User: The target is an Alba-like domain-containing DNA/RNA-binding protein from candidate division MSBL1, possibly just one domain of it.

Target sequence: MEEIRIGEKSKGEYISAVLWAFRNSHDSVVVAGLGTRISKSFDIVGEVVETLDNVEKKNSETFEKEGVPGIRITLSKREVEK

Starting nanobody: QVQLQESGGGLVQAGGSLRLTCALSERILGNYVMGWFRQPPGKEREFVASLLWKYGATHYTDSVKGRFTISRDNAENTLYLQMNSLKTEDTAVYYCAAVRAAYWLDSEDFDYWGQGTQVTVSS

Computed backbone of the complex, before any changes:
């Protein structure tokens, strides 16, 4: 499962990374954000599902790394309706 | 119905440059991936470059990175491919293509295609 860890890059760069992860035959992709990147991670996921017609958010789960909270948001392919 | 028309192909010496243009018949109103593909003589059509229209984010096949640039002019409704440092292996018919922004696996997933423009690179 491909994991895209949110950092300093632009929103468009992360959206493109998700597109290319799915193009490489991944069934699901994780967008992960630690600490101050949690809100950016949700922003990017929102744009991904708005921009890519056949991608949906499956779930999200919190985690903690060395006392710092984080989020892992799972995206998956959906069947494209006619 | 979106129609795509390529232009700018031709004969060029190795090391030279060409700029391909893809004119779109209608404004792109949704989220689209635009792409350039090429078909070398006797080979299957292959991916060259793509652009996510809304954000301008780009992707290139490894053999053209640093030499080719895909771009768009939203006001003119036009896609470009700037080809620099051309090599004889770049000889092919070049096609522009479009699909609504979604994941894609290969050229079969693109909905709209131009007729192609020939690029011939001589040594």
């Amino acid at each position: 499962m491909e994991e895209i860890r949110i950092g300093e890059k632009s929103k468009g760069e992360y959206i493109s990374a998700v597109l290319w992860a799915f193009r490489n035959s991944h069934d699901s992709v994780v967008v992960a954000g630690l600490g101050t990147r949690i809100s950016k991670s949700f922003d990017i996921v929102g744009e991904v599902v708005e921009t890519l017609d056949n991608v949906e958010k499956k779930n999200s789960e919190t985690f903690e790394k060395e006392g710092v909270p984080g989020i892992r948001i799972t995206l998956s392919k959906r069947e494209v309706e006619k | 119905q979106v129609q795509l028309q390529e232009s700018g192909g031709g004969l060029v010496q190795a090391g030279g440059s060409l700029r391909l243009t893809c004119a779109l018949s209608e404004r792109i109103l949704g989220n689209y991936v635009m792409g350039w593909f090429r078909q070398p003589p006797g080979k299957e059509r292959e991916f060259v470059a793509s652009l996510l229209w809304k954000y301008g984010a780009t992707h290139y096949t490894d053999s053209v990175k640093g030499r080719f640039t895909i771009s768009r002019d939203n006001a003119e409704n036009t896609l470009y491919l700037q080809m620099n440092s051309l090599k004889t292996e770049d000889t092919a018919v070049y096609y522009c293509a479009a699909v609504r922004a979604a994941y894609w696996l290969d050229s079969e997933d693109f909905d709209y295609w131009g007729q192609g423009t020939q690029v011939t690179v001589s040594s």

How does this design sit on the target?

Reply: The predictions give it no reliable placement. Every structure and binding outcome discussed here is computed, not measured. Residues are numbered sequentially along each chain, not by an antibody scheme.

User: What do p.His59Met in CDR2 and p.Arg100His in CDR3 do to the nanobody?

Reply: They are predicted to weaken binding. Neither version docks convincingly, so contacts cannot explain why. The starting sequence remains the working design.

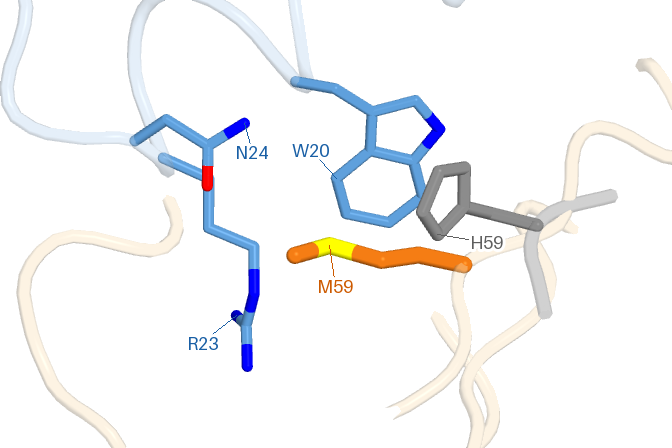
The p.His59Met site, with the old side chain gray, the new one orange, and target Trp20, Arg23 and Asn24 blue. In every panel, a dashed line is a polar contact in that particular model; some don't hold up in repeat predictions, and the text doesn't count them.

User: How about p.Leu52Pro with p.Arg100Lys?

Reply: This variant is predicted to bind more weakly and is dropped. Proline may restrict the CDR2 backbone, but with placement still uncertain, that is only a guess.

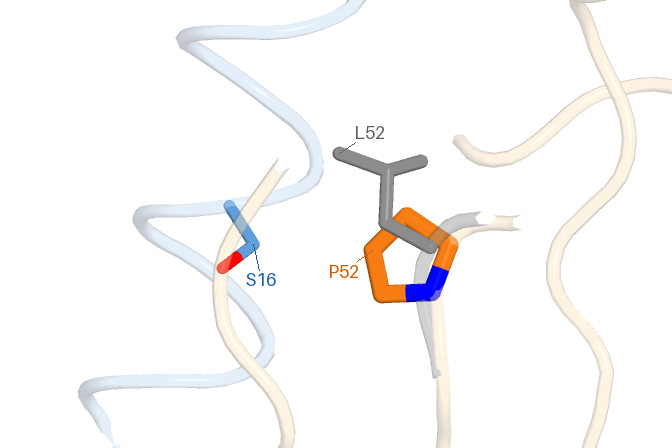
The p.Leu52Pro site near target Ser16, with the old binder overlaid on the new pose.

User: And p.Ala102Ile with p.Tyr103Gln?

Reply: The pair is predicted to weaken binding, so the working design stays. No dependable interface is available to explain the effect of these CDR3 mutations.

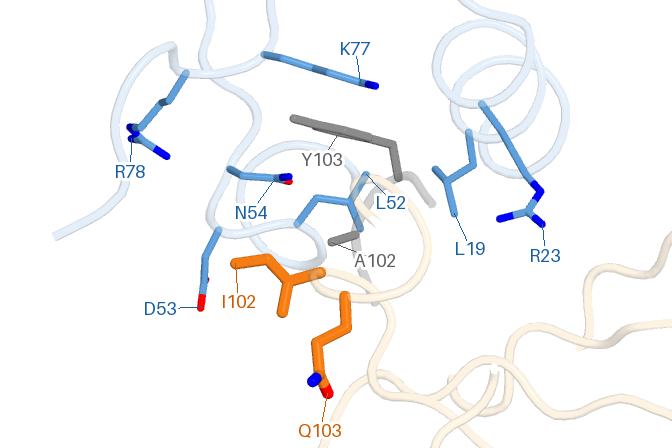
Mutations p.Ala102Ile and p.Tyr103Gln near target Leu19, Arg23, Leu52 and Asn54.

User: What happens with p.Thr58Gly and p.Tyr103Asp?

Reply: Together they are predicted to strengthen binding, and both enter the working design. The nanobody now takes a defined position, with CDR2 and CDR3 against a largely helical target surface. Neither new residue makes a consistent contact, so the benefit may be indirect, perhaps through loop shape, and cannot be assigned to either alone.

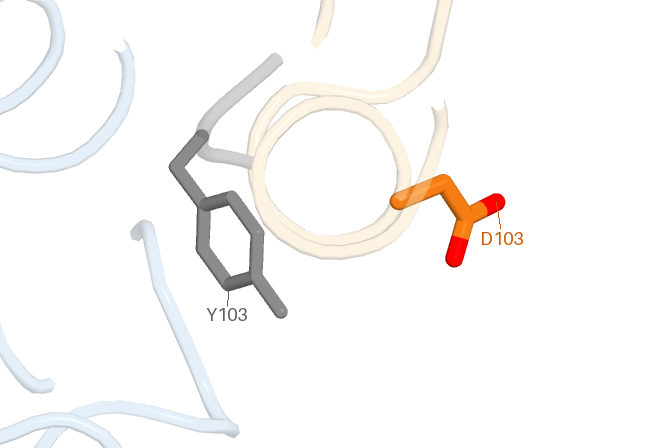
The p.Tyr103Asp site, with the old binder overlaid on the new pose and no target residue close enough to draw.

User: What comes of combining p.Val33Leu, p.Ser50Val, p.Leu105Pro and p.Ser107Tyr?

Reply: The combination is predicted to bind more weakly and is set aside. In the working design, Val33 grazes target Leu19, Ser50 hydrogen-bonds to target Trp20, and Ser107 has a backbone hydrogen bond with target Arg23. Binder Leu105 rests against target Leu19, Phe22, Leu52 and Lys77. After the mutations, docking becomes uncertain. Proline could disturb that nonpolar packing, though any of the four may contribute.

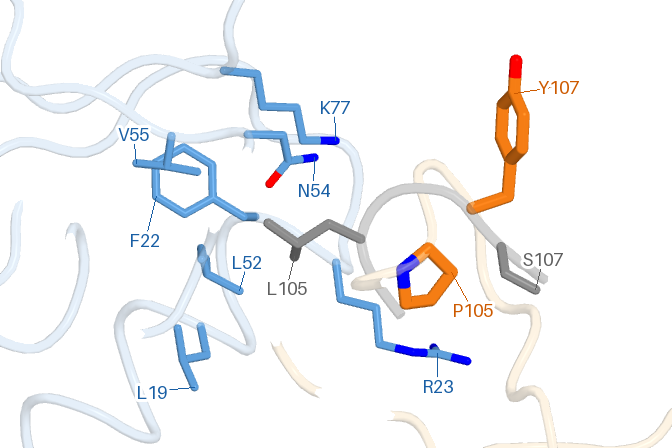
Mutations p.Leu105Pro and p.Ser107Tyr with target Leu19, Phe22, Arg23, Leu52 and Lys77.

User: What does p.Tyr55Asn do alone?

Reply: It is predicted to weaken binding greatly, so tyrosine stays. Binder Tyr55 lies against target Gly12 and Ile15 and hydrogen-bonds to target Glu47, whereas the asparagine variant has no settled position. A glycine leaves room on a helix for a flat ring, and asparagine is probably too small to cover that surface while reaching the glutamate.

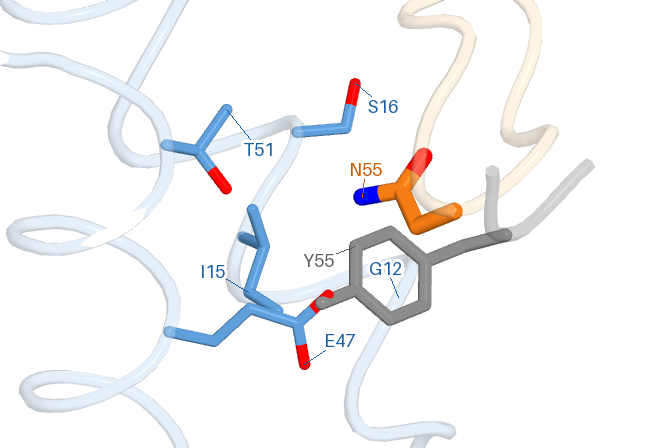
The p.Tyr55Asn site with target Gly12, Ile15 and Glu47.

User: What about p.Val33Phe, p.Ser50Val, p.Tyr55Leu and p.Asp109Tyr?

Reply: This variant is predicted to bind far more weakly and is discarded. It cannot be placed reliably. Binder Asp109 has no regular partner to lose and Val33 only a marginal one, but the mutations at Ser50 and Tyr55 replace residues that hydrogen-bond to target Trp20 and Glu47. Losing the tyrosine is a plausible cause given the previous trial, although this one does not isolate it.

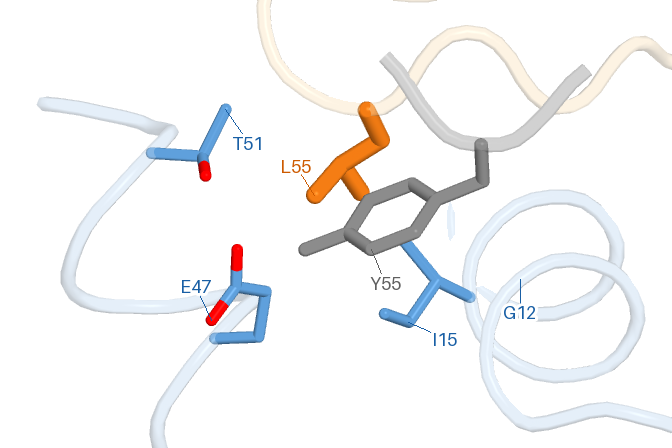
The p.Tyr55Leu site with target Gly12, Ile15, Glu47 and Thr51.

User: How do p.Ala102Tyr and p.Leu105Ala fare?

Reply: They are predicted to weaken binding and are not kept. Binder Ala102 sits against target Leu52 and has a backbone hydrogen bond with target Asn54, while binder Leu105 covers the neighboring nonpolar patch. With both replaced, the pose is unresolved. Alanine may leave that patch underfilled, or tyrosine may fit poorly beside the target loop.

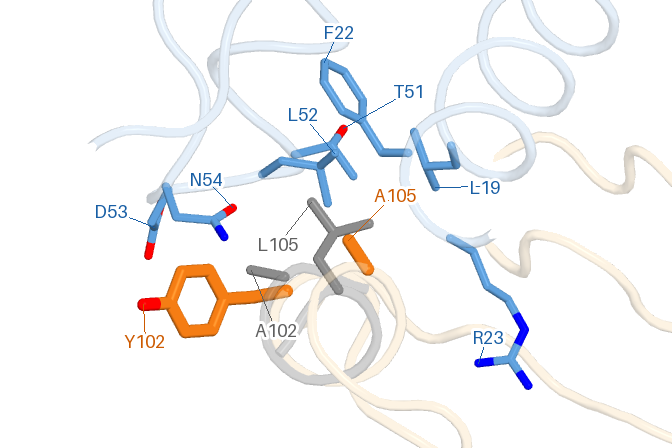
Mutations p.Leu105Ala and p.Ala102Tyr with target Leu19, Phe22, Leu52 and Asn54.

User: What is the effect of p.Glu108Asp?

Reply: It is predicted to strengthen binding and joins the working design. Glutamate only brushes target Arg23, whereas aspartate forms a salt bridge with it. The charge is unchanged, so the likely explanation is geometry: a side chain one carbon shorter appears to position its carboxylate better.

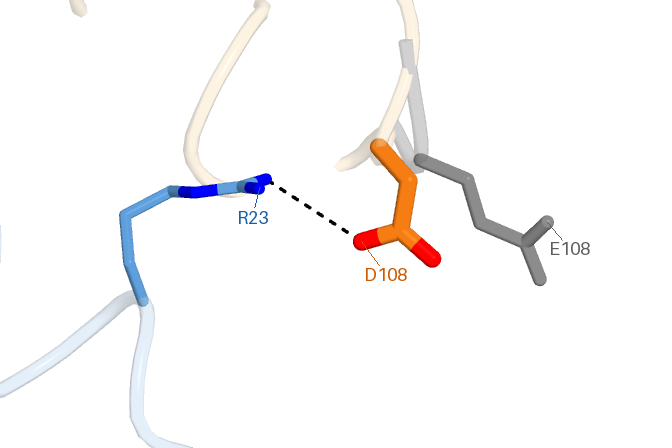
The p.Glu108Asp site beside target Arg23.

User: And p.Trp104Asn with p.Leu105Asp?

Reply: That pair is predicted to weaken binding sharply and is rejected. Binder Trp104 lies against target Leu19, Trp20 and Arg23, with a backbone hydrogen bond to the arginine, and binder Leu105 meets target Leu19, Phe22 and Leu52. The variant loses its defined placement. Small polar groups probably suit this greasy surface poorly, because they cover less of it and are costly to remove from water.

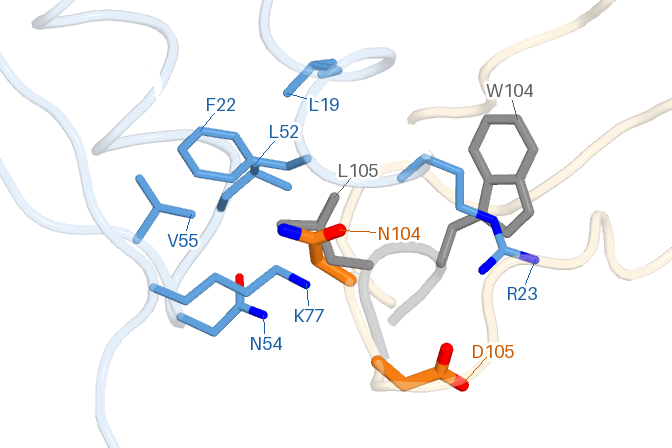
Mutations p.Leu105Asp and p.Trp104Asn with target Leu19, Phe22, Arg23 and Leu52.

User: What does p.Ser107Gln do?

Reply: It is predicted to leave binding about the same, so the working design keeps serine. Both residues make the backbone hydrogen bond with target Arg23, which may explain why the side chain matters little. Binder Leu105 also gains a backbone hydrogen bond with target Lys77, without evident benefit.

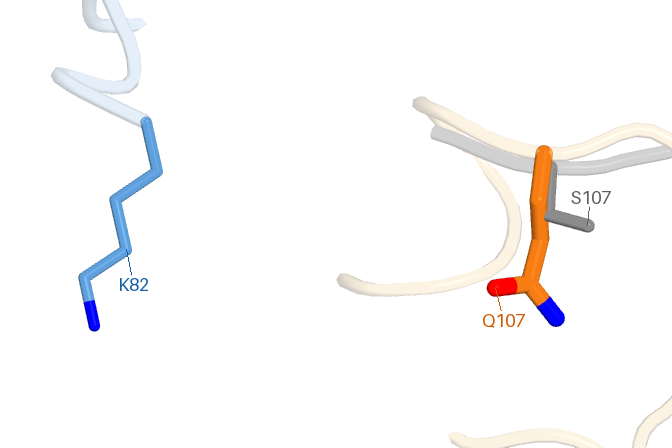
The p.Ser107Gln site with target Lys82.

User: How about p.Trp104Phe with p.Leu105Ile?

Reply: This variant is predicted to bind far more tightly and becomes the working design. Binder Phe104 preserves tryptophan's contacts with target Leu19, Trp20 and Arg23. Binder Ile105 still meets target Leu19, Phe22 and Leu52, and adds target Asn54 and Lys77, including a backbone hydrogen bond with the lysine. Binder Asp108 gains a backbone hydrogen bond with target Arg23. Reshaping the pair while keeping it hydrophobic may let CDR3 seat more closely, though the two contributions cannot be separated.

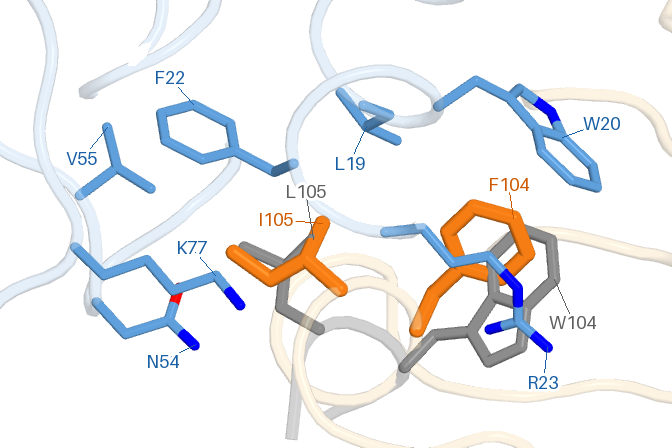
Mutations p.Leu105Ile and p.Trp104Phe with target Leu19, Trp20, Phe22, Arg23, Asn54 and Lys77.

User: What follows from p.Ala101Leu, p.Ala102Arg, p.Ser107Gln and p.Phe110Trp?

Reply: The set is predicted to strengthen binding, and all four carry forward. Binder Leu101 nestles against target Leu19 and Leu52, which alanine only skims. Binder Arg102 keeps the backbone hydrogen bond with target Asn54 and adds a salt bridge to target Asp53. Binder positions 107 and 110 retain their backbone bond and faint contact, respectively, with target Arg23. Elsewhere, binder Leu52 and Ala57 gain contact with target Ser16 and Glu13. Fuller packing and the charge pair are plausible reasons, but neither is tested alone.

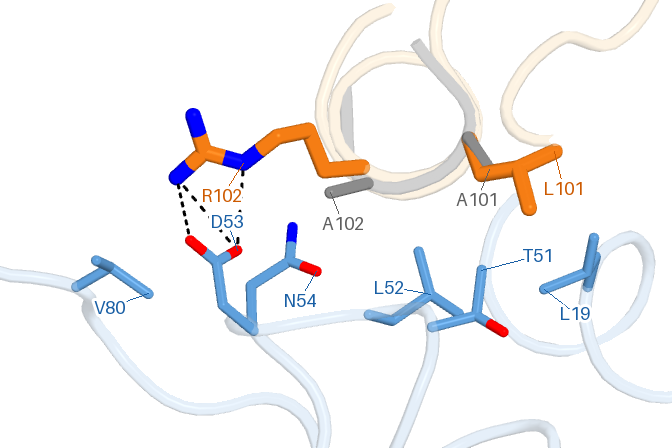
Mutations p.Ala102Arg and p.Ala101Leu with target Leu19, Leu52, Asp53 and Asn54.

User: What about p.Lys54Tyr and p.Phe104Val?

Reply: They are predicted to weaken binding greatly, so neither is adopted. Binder Lys54 forms a salt bridge with target Glu47, while tyrosine there finds no lasting partner. Binder Val104 keeps its contact with target Leu19 and backbone bond with target Arg23, but loses the ring's packing against target Trp20 and Arg23. Backbone bonds from binder Ile105 and Asp108 also disappear, and other packing shifts. The missing charge, the missing ring or both could be responsible.

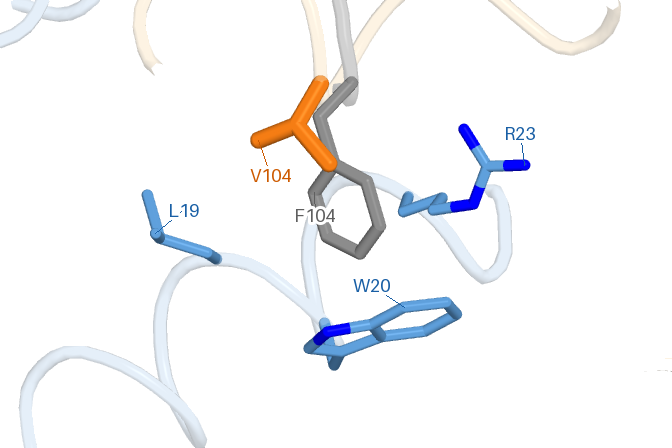
The p.Phe104Val site with target Leu19, Trp20 and Arg23.

User: How do p.Leu29Asp and p.Val33Ile in CDR1 fare?

Reply: Binding is predicted to be essentially unchanged, and the working design stays. Binder position 29 has no persistent target contact either way, and Ile33 only just reaches target Leu19. Meanwhile, binder Leu52 and Tyr55 lose packing against target Leu19 and Glu47, respectively.

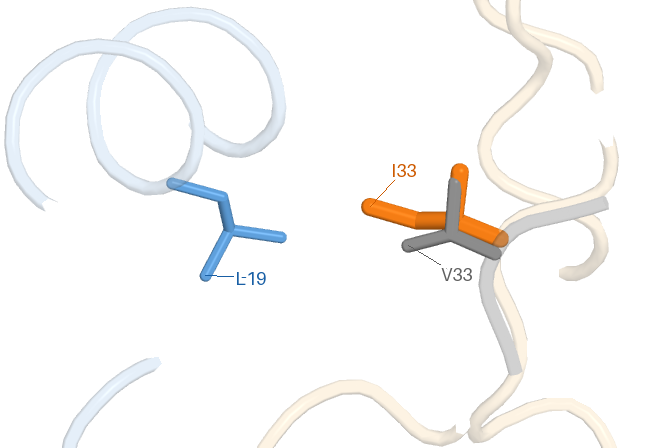
The p.Val33Ile site beside target Leu19.

User: And p.Val33Ile with p.Gly58Thr?

Reply: This variant is predicted to bind more tightly, and both mutations are kept. Binder Ile33 adds a glancing contact with target Leu19, while position 58, back to its original threonine, has no consistent partner before or after. Binder Ser50 and Asp106 lose hydrogen bonds to target Trp20 and Asn54, and binder Ala57 loses contact with target Gly12. The contacts do not explain the gain.

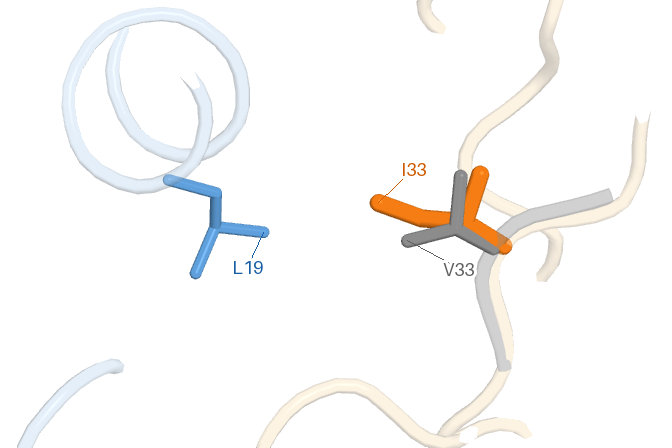
Mutation p.Val33Ile shown with target Leu19.

User: Which design is best overall?

Reply: The working design from that trial: QVQLQESGGGLVQAGGSLRLTCALSERILGNYIMGWFRQPPGKEREFVASLLWKYGATHYTDSVKGRFTISRDNAENTLYLQMNSLKTEDTAVYYCAAVRLRDFIDQDDWDYWGQGTQVTVSS

It is predicted to bind far more tightly than the start, with a confidently modelled interface. It carries p.Val33Ile, p.Ala101Leu, p.Ala102Arg, p.Tyr103Asp, p.Trp104Phe, p.Leu105Ile, p.Ser107Gln, p.Glu108Asp and p.Phe110Trp.

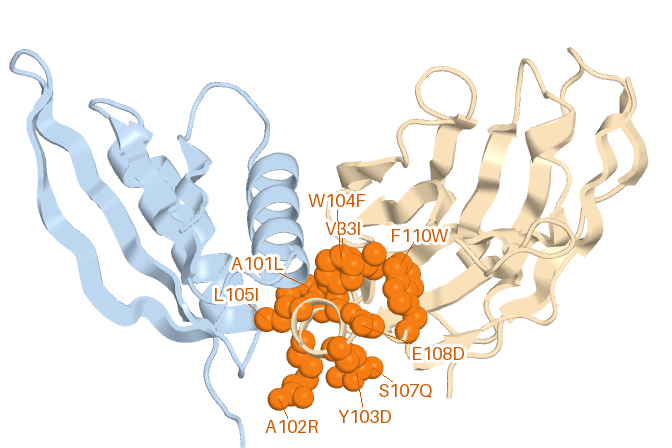
The whole final complex, with the target pale blue, the binder pale orange and side chains that differ from the start as orange spheres.

User: What does this target want from a binder?

Reply: The predictions favor hydrophobic coverage of target Leu19, Trp20, Phe22 and Leu52. CDR3 supplies it through an aromatic Phe104 and aliphatic Leu101 and Ile105, helped by binder Phe47, Leu52 and His59. In CDR2, they favor Tyr55 against target Gly12 and Ile15, with both it and binder Lys54 engaging target Glu47.

Around that core, they favor complementary charges: binder Arg102 opposite target Asp53, and aspartate over glutamate at binder position 108 near target Arg23, although the final model shows a backbone hydrogen bond there rather than the salt bridge. Further backbone bonds tie CDR3 to target Arg23, Asn54 and Lys77, and binder position 107 accepts serine or glutamine.

The clearest thing to avoid is trading binder Tyr55 for a small polar residue. Combined mutations also argue, less directly, against removing binder Lys54, losing the ring at 104, or putting alanine, proline or aspartate at 105.